The target was the PH domain of human Rho guanine nucleotide exchange factor 16.

Target sequence: WLLKRGELFLVEETGLFRKIASRPTCYLFLFNDVLVVTKKKSEESYMVQDYAQMNHIQVEKIEPSELPLPGGGNRSSSVPHPFQVTLLRNSEGRQEQLLLSSDSASDRARWIVALTHSER

Starting nanobody, numbered sequentially along its chain: QWQLVESGGGLVQAGGSLRLSCTASGFTIGKNANAWYRQTAGNEREWVAFILSSGLPYYAKSVKGRFTISRDNAKNTVYLQMNSLKPEDTAVYYCATAIKGLGGSSEDHWGQGTPVTVSS

Computed backbone of the complex, before any changes:
């Protein structure tokens, strides 16, 4: 059954090194046993990008000052409320990492709790 | 007082491997996020891989699956294992560590770089 759903910003490798006026997003569906990563195509349409069983999910809060920037600039800048979701075994059987950004500290905290206390 | 020393660069044939090392002195490397960058002539430095203070790694798309970042806290050293090297990987590789300063900001500390040349 569905525990949580919502849109989050992706921190792609190009976004780690420059400010972007338009930020790419993904849409997560968190079920009790599986996390599904999608791209929202419309209000009624989502394209599955990846998925993993919840026992293969790790989540970690990231301090913005830990993210690398080009030329060693100030690391507190443009990525609000970052966290990493690791799919230890994704839909292709490989480890994948999602670097995500939330609009608020409280929204990030709710995602981290949901992703950490999943299943069974 | 703080120092980062890179080593392990050199000349290698395409398809070969190198292991870069970055050894810290004057601080504990495991309490900080660490990153490898690379720079080709006439271009800006580009981020290659990072490892969070928690030990979670992340990779640029161009190197994922070929490079592995790791940390040995007992030796105060971060490694970059580079496999399946391509001529496009030719660059000077830099180790960087974000050191938290007074007042809560972070400042990058850089090594001098270790050159890597991949010949076809």
């Amino acid at each position: 059954w569905l525990l949580k759903r919502g849109e989050l910003f992706l921190v792609e490798e190009t976004g780690l090194f420059r400010k972007i006026a338009s930020r790419p997003t993904c849409y997560l569906f968190l079920f009790n046993d599986v996390l599904v990563v999608t791209k929202k195509k419309s209000e009624e349409s989502y394209m599955v990008q990846d998925y993993a069983q919840m026992n293969h999910i790790q989540v970690e809060k990231i301090e913005p000052s830990e993210l690398p920037l080009p030329g060693g600039g100030n690391r507190s800048s443009s990525v609000p409320h970052p966290f990493q979701v690791t799919l230890l075994r994704n839909s292709e059987g490989r480890q994948e990492q999602l670097l995500l950004s939330s609009d608020s500290a409280s929204d990030r905290a709710r995602w981290i709790v949901a992703l950490t206390h999943s299943e069974r | 007082q703080w120092q980062l020393v890179e080593s392990g660069g050199g000349l290698v044939q395409a398809g070969g491997s190198l292991r870069l090392s970055c050894t810290a002195s004057g601080f504990t490397i495991g309490k900080n996020a660490n990153a490898w960058y690379r720079q080709t002539a006439g271009n800006e430095r580009e981020w290659v891989a990072f490892i969070l203070s928690s030990g979670l790694p992340y990779y640029a798309k161009s190197v994922k699956g070929r490079f592995t970042i790791s940390r040995d806290n007992a030796k105060n050293t971060v490694y970059l294992q580079m496999n399946s090297l391509k001529p496009e990987d030719t660059a000077v590789y830099y180790c960087a560590t974000a050191i938290k300063g007074l007042g809560g900001s972070s400042e990058d500390h850089w090594g001098q770089g270790t050159p890597v040349t991949v010949s076809s």

Nothing was measured experimentally; all structures and binding outcomes were computational predictions.

The first variant made the changes Phe50Trp and Ser54Arg in CDR2 and Asp108Leu in CDR3 of the starting binder, which had no reliable pose. Predicted binding was better, and this became the current lead. Trp50 lay against target Val11, Leu16, Leu67, Pro68, Leu69 and Leu99, Arg54 formed salt bridges with target Glu60 and Glu66, and Leu108 covered target Pro68, Leu69 and Pro70. Matching nonpolar surfaces and opposite charges probably helped, though no single change could be credited.

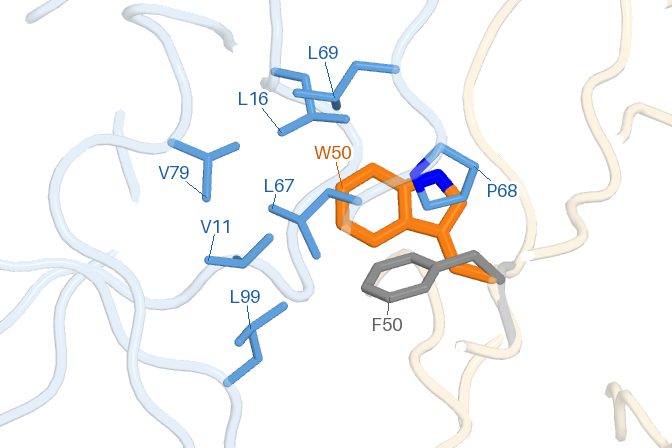
Phe50Trp near target Leu16, Pro68 and Leu99, with the old binder laid onto the new pose, the old side chain gray, the new one orange and target residues blue. The close-ups each come from a single predicted structure, whose polar contacts are dashed; the text counts only contacts that most of the models share.

Ala33Ser and Ala98Leu replaced alanines resting on target Pro68, while Ser106His replaced a serine grazing target Ser65 and Gly73. Modelled affinity rose, and all three changes were carried forward. Ser33 added a hydrogen bond to the target's Glu66 backbone, Leu98 reached target Glu66 and Arg75 as well as Pro68, and the His106 backbone bonded to that arginine. A closer fit around this stretch of the target was a plausible cause.

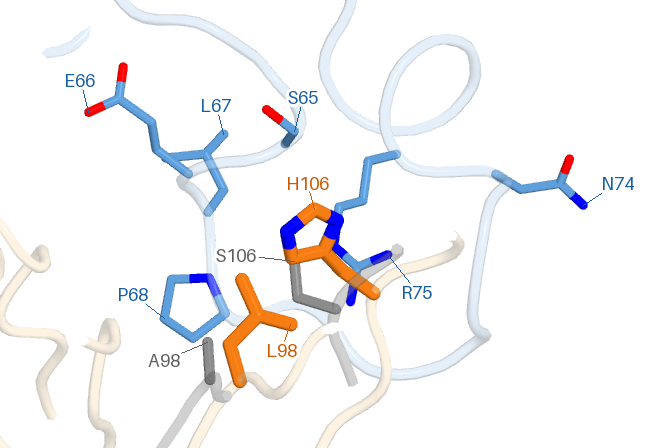
Ala98Leu and Ser106His beside target Ser65, Glu66, Pro68 and Arg75.

Arg54Leu, His106Trp and Leu108Val altered the binder's partners for the target's Glu60 and Glu66, its Arg75 and its Pro68 to Pro70 loop, respectively. Versus the current lead, the variant was predicted to bind far worse and was dropped. No dependable pose emerged, so contacts could not explain the result.

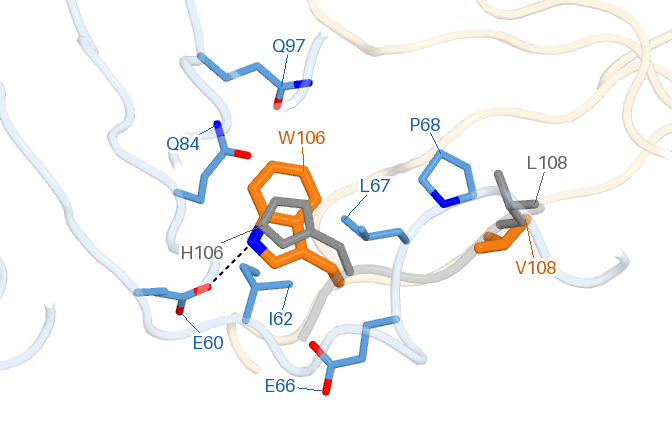
His106Trp and Leu108Val, with the old binder laid onto the new pose and target Glu60, Glu66 and Pro68 drawn.

Ile29Val, Leu56Ser and Tyr58Phe came next. Binder Ile29 had no lasting contact, Leu56 brushed target Glu60, Ile62 and Gln84, and Tyr58 hydrogen-bonded to target Gln84 and touched Leu99. This binder outbound the current lead in the predictions and replaced it. Ser56 took over the bond to Gln84, while Phe58 lay against target Glu12, Gln84, Gln97, Leu98 and Leu99. Handing the polar role to serine may have freed the ring to settle on the target's strands.

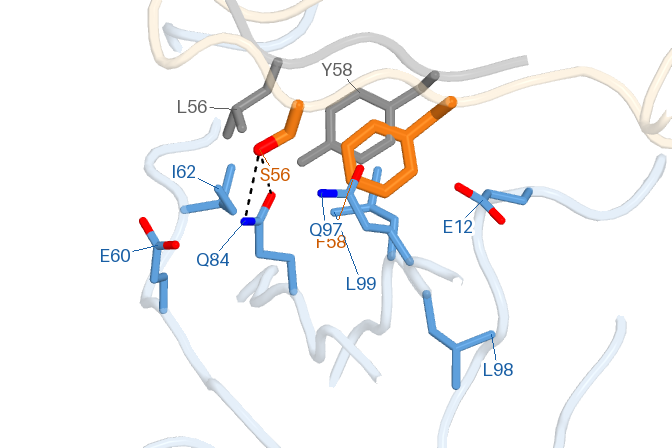
Tyr58Phe and Leu56Ser beside target Glu12, Gln84, Gln97 and Leu99.

Trp50Phe, Phe58Tyr and Leu98Ile changed the binder's tryptophan on the nonpolar patch, its ring on the strands and its leucine on target Glu66 and Pro68. The computed result against the current lead was far worse. The pose shifted: Phe50 covered less of the patch, Tyr58 bonded to target Gln84 but packed less widely, and Ile98 lost target Glu66. Binder Ser33 and Ala35 also left target Pro68, suggesting a disturbed fit around that proline.

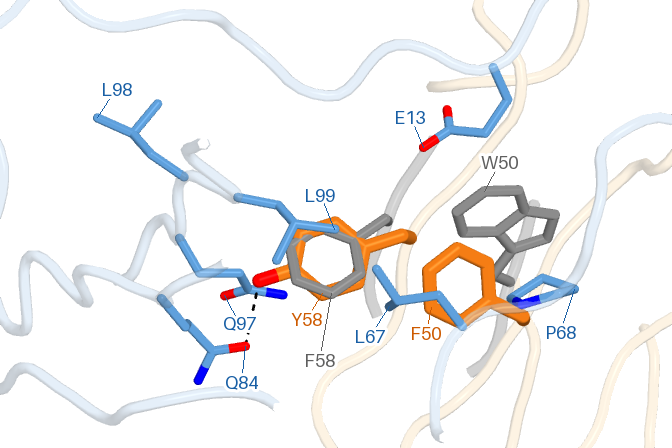
Trp50Phe and Phe58Tyr beside target Glu13, Pro68, Gln84 and Leu99.

Trp50Phe and Phe58Tyr were then combined with Arg54Ser, which removed the binder's charge facing target Glu60 and Glu66. Predicted affinity fell. Ser54 made no stable contact, and Phe50 kept only target Leu67, Pro68 and Leu99, while Tyr58 retained the ring's packing and bonded to target Gln84. The lost contacts may have contributed, as may the cost of taking the tyrosine hydroxyl out of water.

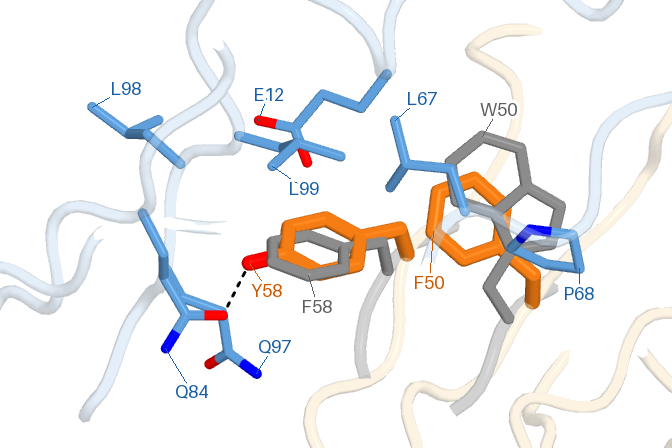
Phe58Tyr and Trp50Phe beside target Glu12, Leu67, Pro68 and Gln84.

Another variant joined Trp50Phe, on the nonpolar patch, with Pro57Ile and Glu107Ile. Binder Pro57 had grazed target Gln97, and Glu107 had no regular partner. Versus the current lead, it was expected to bind about equally well, and it was not adopted. Phe50 touched only target Pro68 and Leu69, but the Ile57 backbone bonded to target Gln97. Replacing proline frees a backbone NH, and the new bond may have offset the smaller ring.

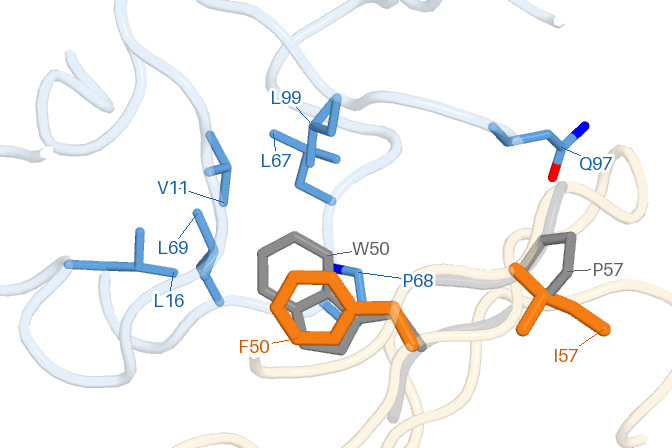
Trp50Phe and Pro57Ile beside target Pro68, Leu69 and Gln97.

Ser56Asn, Leu98Ile and Leu108Phe changed the binder's partner for target Gln84 and both its leucines on target Pro68. This binder fell far short of the current lead in predicted affinity. Asn56 bonded to target Glu60 and Gln84, Ile98 traded target Glu66 for Arg75, and Phe108 kept the loop contacts. Binder Trp47, Leu52 and Arg54 each lost some packing, hinting that the new shapes seated the interface less well, though the contacts hardly explained so large a drop.

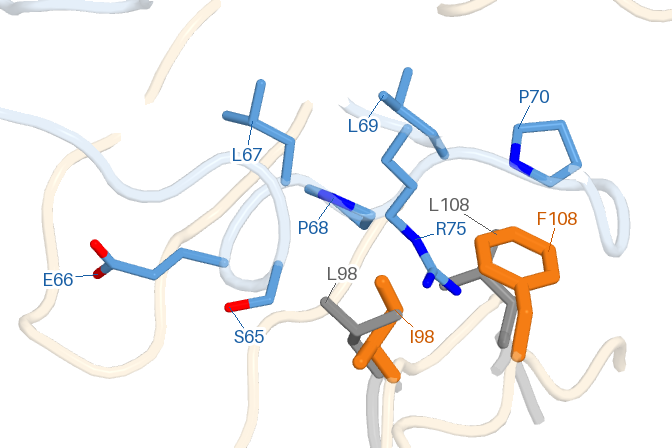
Leu98Ile and Leu108Phe beside target Glu66, Pro68, Pro70 and Arg75.

Trp50Phe returned with Ser53Lys and Pro57Ala, whose old residues had only skimmed target Glu66 and Gln97. The prediction came out worse than for the current lead. The Ala57 backbone bonded to target Gln97, but Lys53 found no steady partner and Phe50 lost target Val11, Leu16 and Leu69. Binder Arg54 also lost its bond to the target's Lys61 backbone. Extra positive charge near the target's glutamates apparently did not compensate.

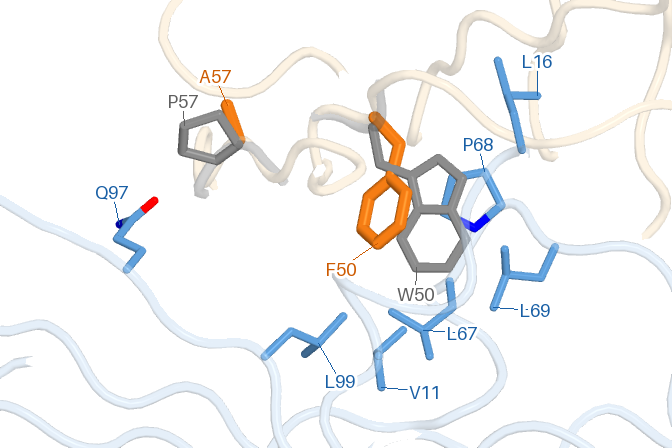
Trp50Phe and Pro57Ala beside target Val11, Leu16, Pro68 and Gln97.

Leu98Thr, His106Leu and Leu108Ile altered the CDR3 leucines on target Pro68 and the histidine that now rested on target Ser65. Computed affinity dropped sharply. Leu106 and Ile108 kept their predecessors' partners, whereas Thr98 only brushed target Ser65, Leu67 and Pro68. The short, branched threonine probably could not fill the leucine's space, although its effect was not isolated.

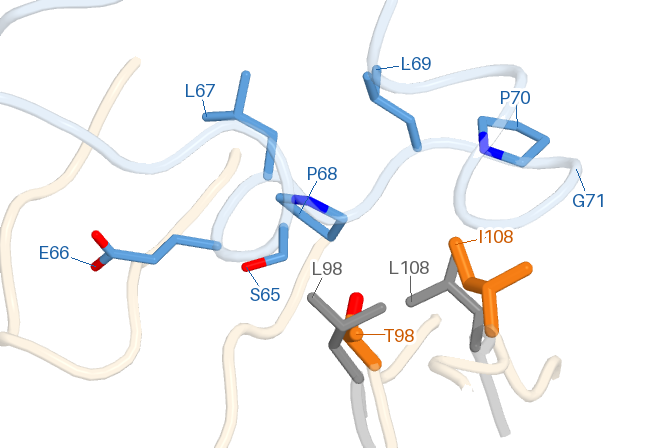
Leu108Ile and Leu98Thr beside target Ser65 through Pro70.

Trp50Phe, Arg54Ser and Pro57Met changed binder residues facing the nonpolar patch, the glutamate pair and target Gln97. This variant was predicted to bind about as well as the current lead, which stayed. Phe50 held target Pro68, Leu69 and Leu99, Ser54 had no consistent contact, and the Met57 backbone bonded to target Gln97. That bond, with new links from binder Glu44 to target Arg18 and binder Glu46 to target Thr14, may have balanced the lost salt bridges.

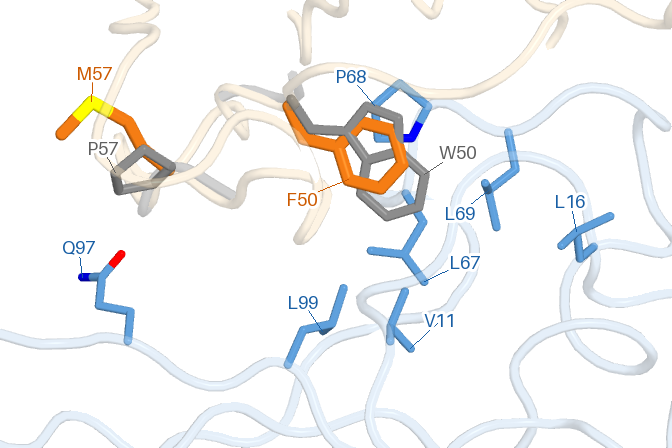
Trp50Phe and Pro57Met beside target Pro68, Leu69, Gln97 and Leu99.

Ala35Ile enlarged a binder residue lying against target Pro68, alongside Pro57Asn near target Gln97 and Ser105Leu at a position with no settled contact. This binder greatly underperformed the current lead in the calculations and could not be placed reliably. Crowding of Pro68 by isoleucine was one possibility, but there were no contacts to confirm it.

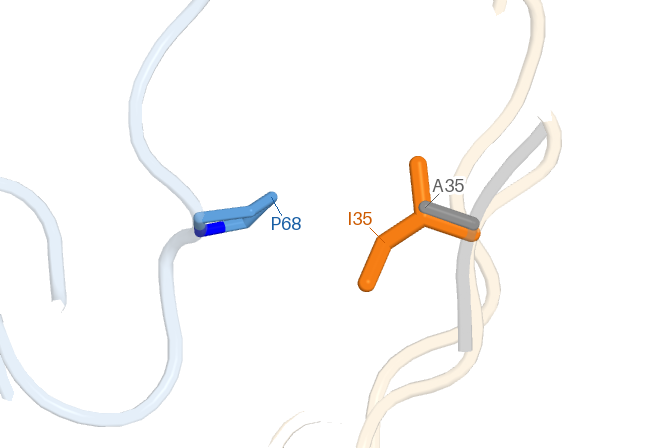
Ala35Ile with target Pro68.

Trp50Phe and Arg54Ser, at the patch and the glutamate pair, were next joined by Pro57Thr beside target Gln97. Predicted binding was roughly equivalent, and the current lead was kept. Phe50 touched only target Pro68 and Leu69, and the arginine's salt bridges vanished. The Thr57 backbone bonded to target Gln97, while binder Glu46 and Trp47 gained bonds to target Thr14 and Glu13, again suggesting compensation.

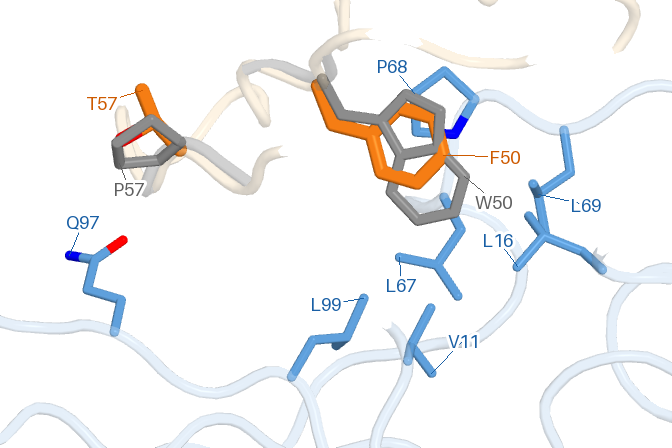
Trp50Phe and Pro57Thr beside target Pro68, Leu69 and Gln97.

Arg54Ser and Pro57Thr were also tried with Phe58Trp, which enlarged the binder's ring on the strands and target Glu12. Modelled affinity declined. Thr57 made the backbone bond to target Gln97, but Ser54 only grazed target Glu66, Trp58 lost target Glu12, and Ser56 lost its bond to target Gln84. Since the first two changes had been tolerated alongside Trp50Phe, the bulkier ring was the likeliest cause.

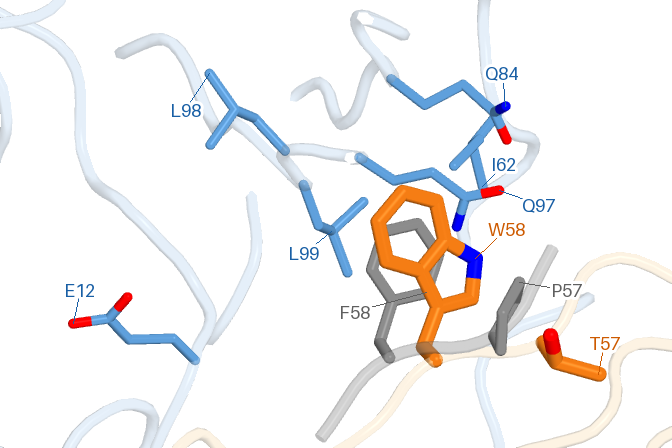
Phe58Trp and Pro57Thr beside target Glu12, Gln84, Gln97 and Leu99.

Pro57Asn, Leu98Arg and His106Tyr replaced the binder's proline near target Gln97, its leucine on target Glu66 and Pro68, and its histidine on target Ser65. Versus the current lead, the variant was expected to bind worse. Arg98 bonded to the target backbone at Ser65, Leu67 and Gly73, and Asn57 and Tyr106 made backbone bonds too, but binder Leu108 lost target Leu69. The added bonds may not have repaid the cost of putting a charge against the nonpolar loop.

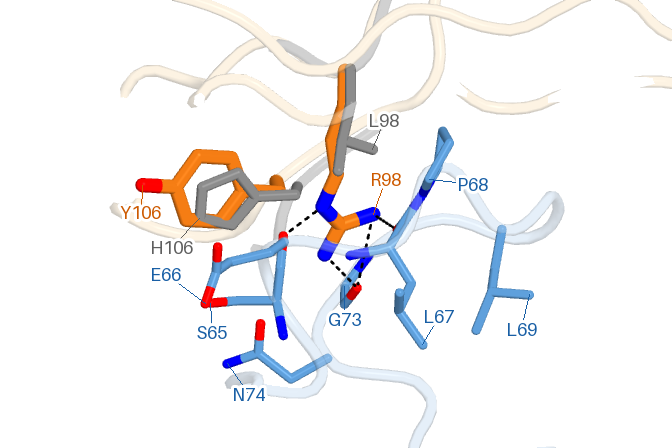
Leu98Arg and His106Tyr beside target Ser65, Leu67, Pro68 and Gly73.

Arg54Ser, His106Tyr and Leu108Glu changed the binder's contacts with the target's glutamate pair, Ser65 and Pro68 to Pro70 loop. This binder trailed the current lead by a wide predicted margin and had no trustworthy pose. A carboxylate would suit that nonpolar loop poorly, though this remained an inference from chemistry alone.

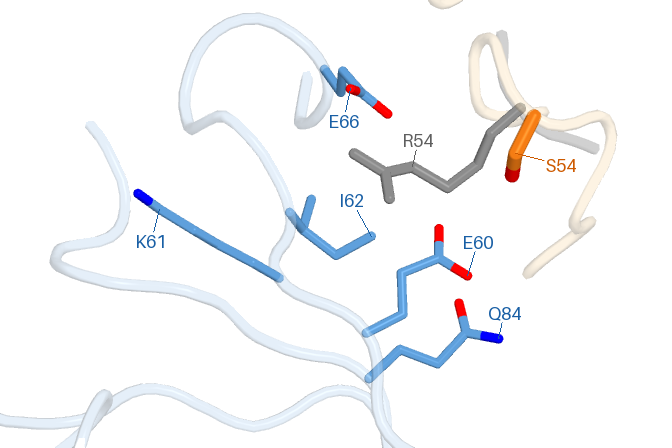
Arg54Ser with target Glu60, Lys61, Ile62 and Glu66.

The best design overall was the fourth variant, carrying Ile29Val, Ala33Ser, Phe50Trp, Ser54Arg, Leu56Ser, Tyr58Phe, Ala98Leu, Ser106His and Asp108Leu. It was predicted to bind far better than the start, with moderate confidence in its modelled interface.

Final sequence: QWQLVESGGGLVQAGGSLRLSCTASGFTVGKNSNAWYRQTAGNEREWVAWILSRGSPFYAKSVKGRFTISRDNAKNTVYLQMNSLKPEDTAVYYCATLIKGLGGSHELHWGQGTPVTVSS

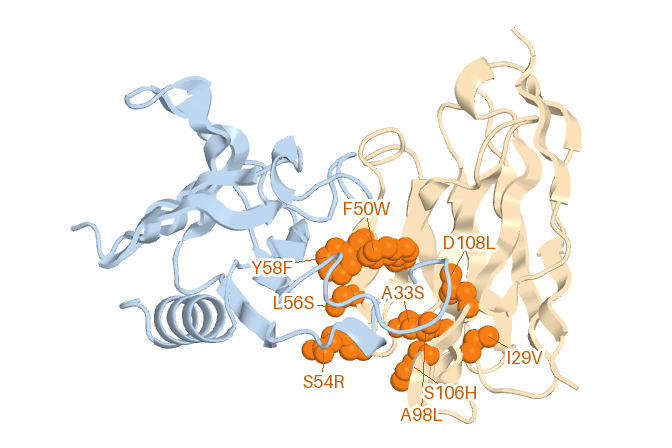
The final complex, with the target pale blue, the binder pale orange and side chains that differ from the start as orange spheres.

The predictions favored a binder that enclosed target Pro68 and its neighbors with Leu98, Leu108, Trp50 and the small Ser33 and Ala35. On the target's strands they favored binder Phe58, with Ser56 supplying the hydrogen bond to target Gln84. Binder Arg54 complemented target Glu60 and Glu66, while the framework's Lys61 and Lys64 met other target glutamates. Phenylalanine at binder position 50, with or without serine at 54, broke even only in variants that also gained a backbone bond from position 57 to target Gln97.

The predictions disfavored every variant that replaced the binder's Leu98 or Leu108, whether with beta-branched, aromatic or charged residues, as well as those that swapped Phe58 for tyrosine or tryptophan or put isoleucine at 35. Because changes always came in groups, these preferences reflected patterns across variants rather than isolated effects.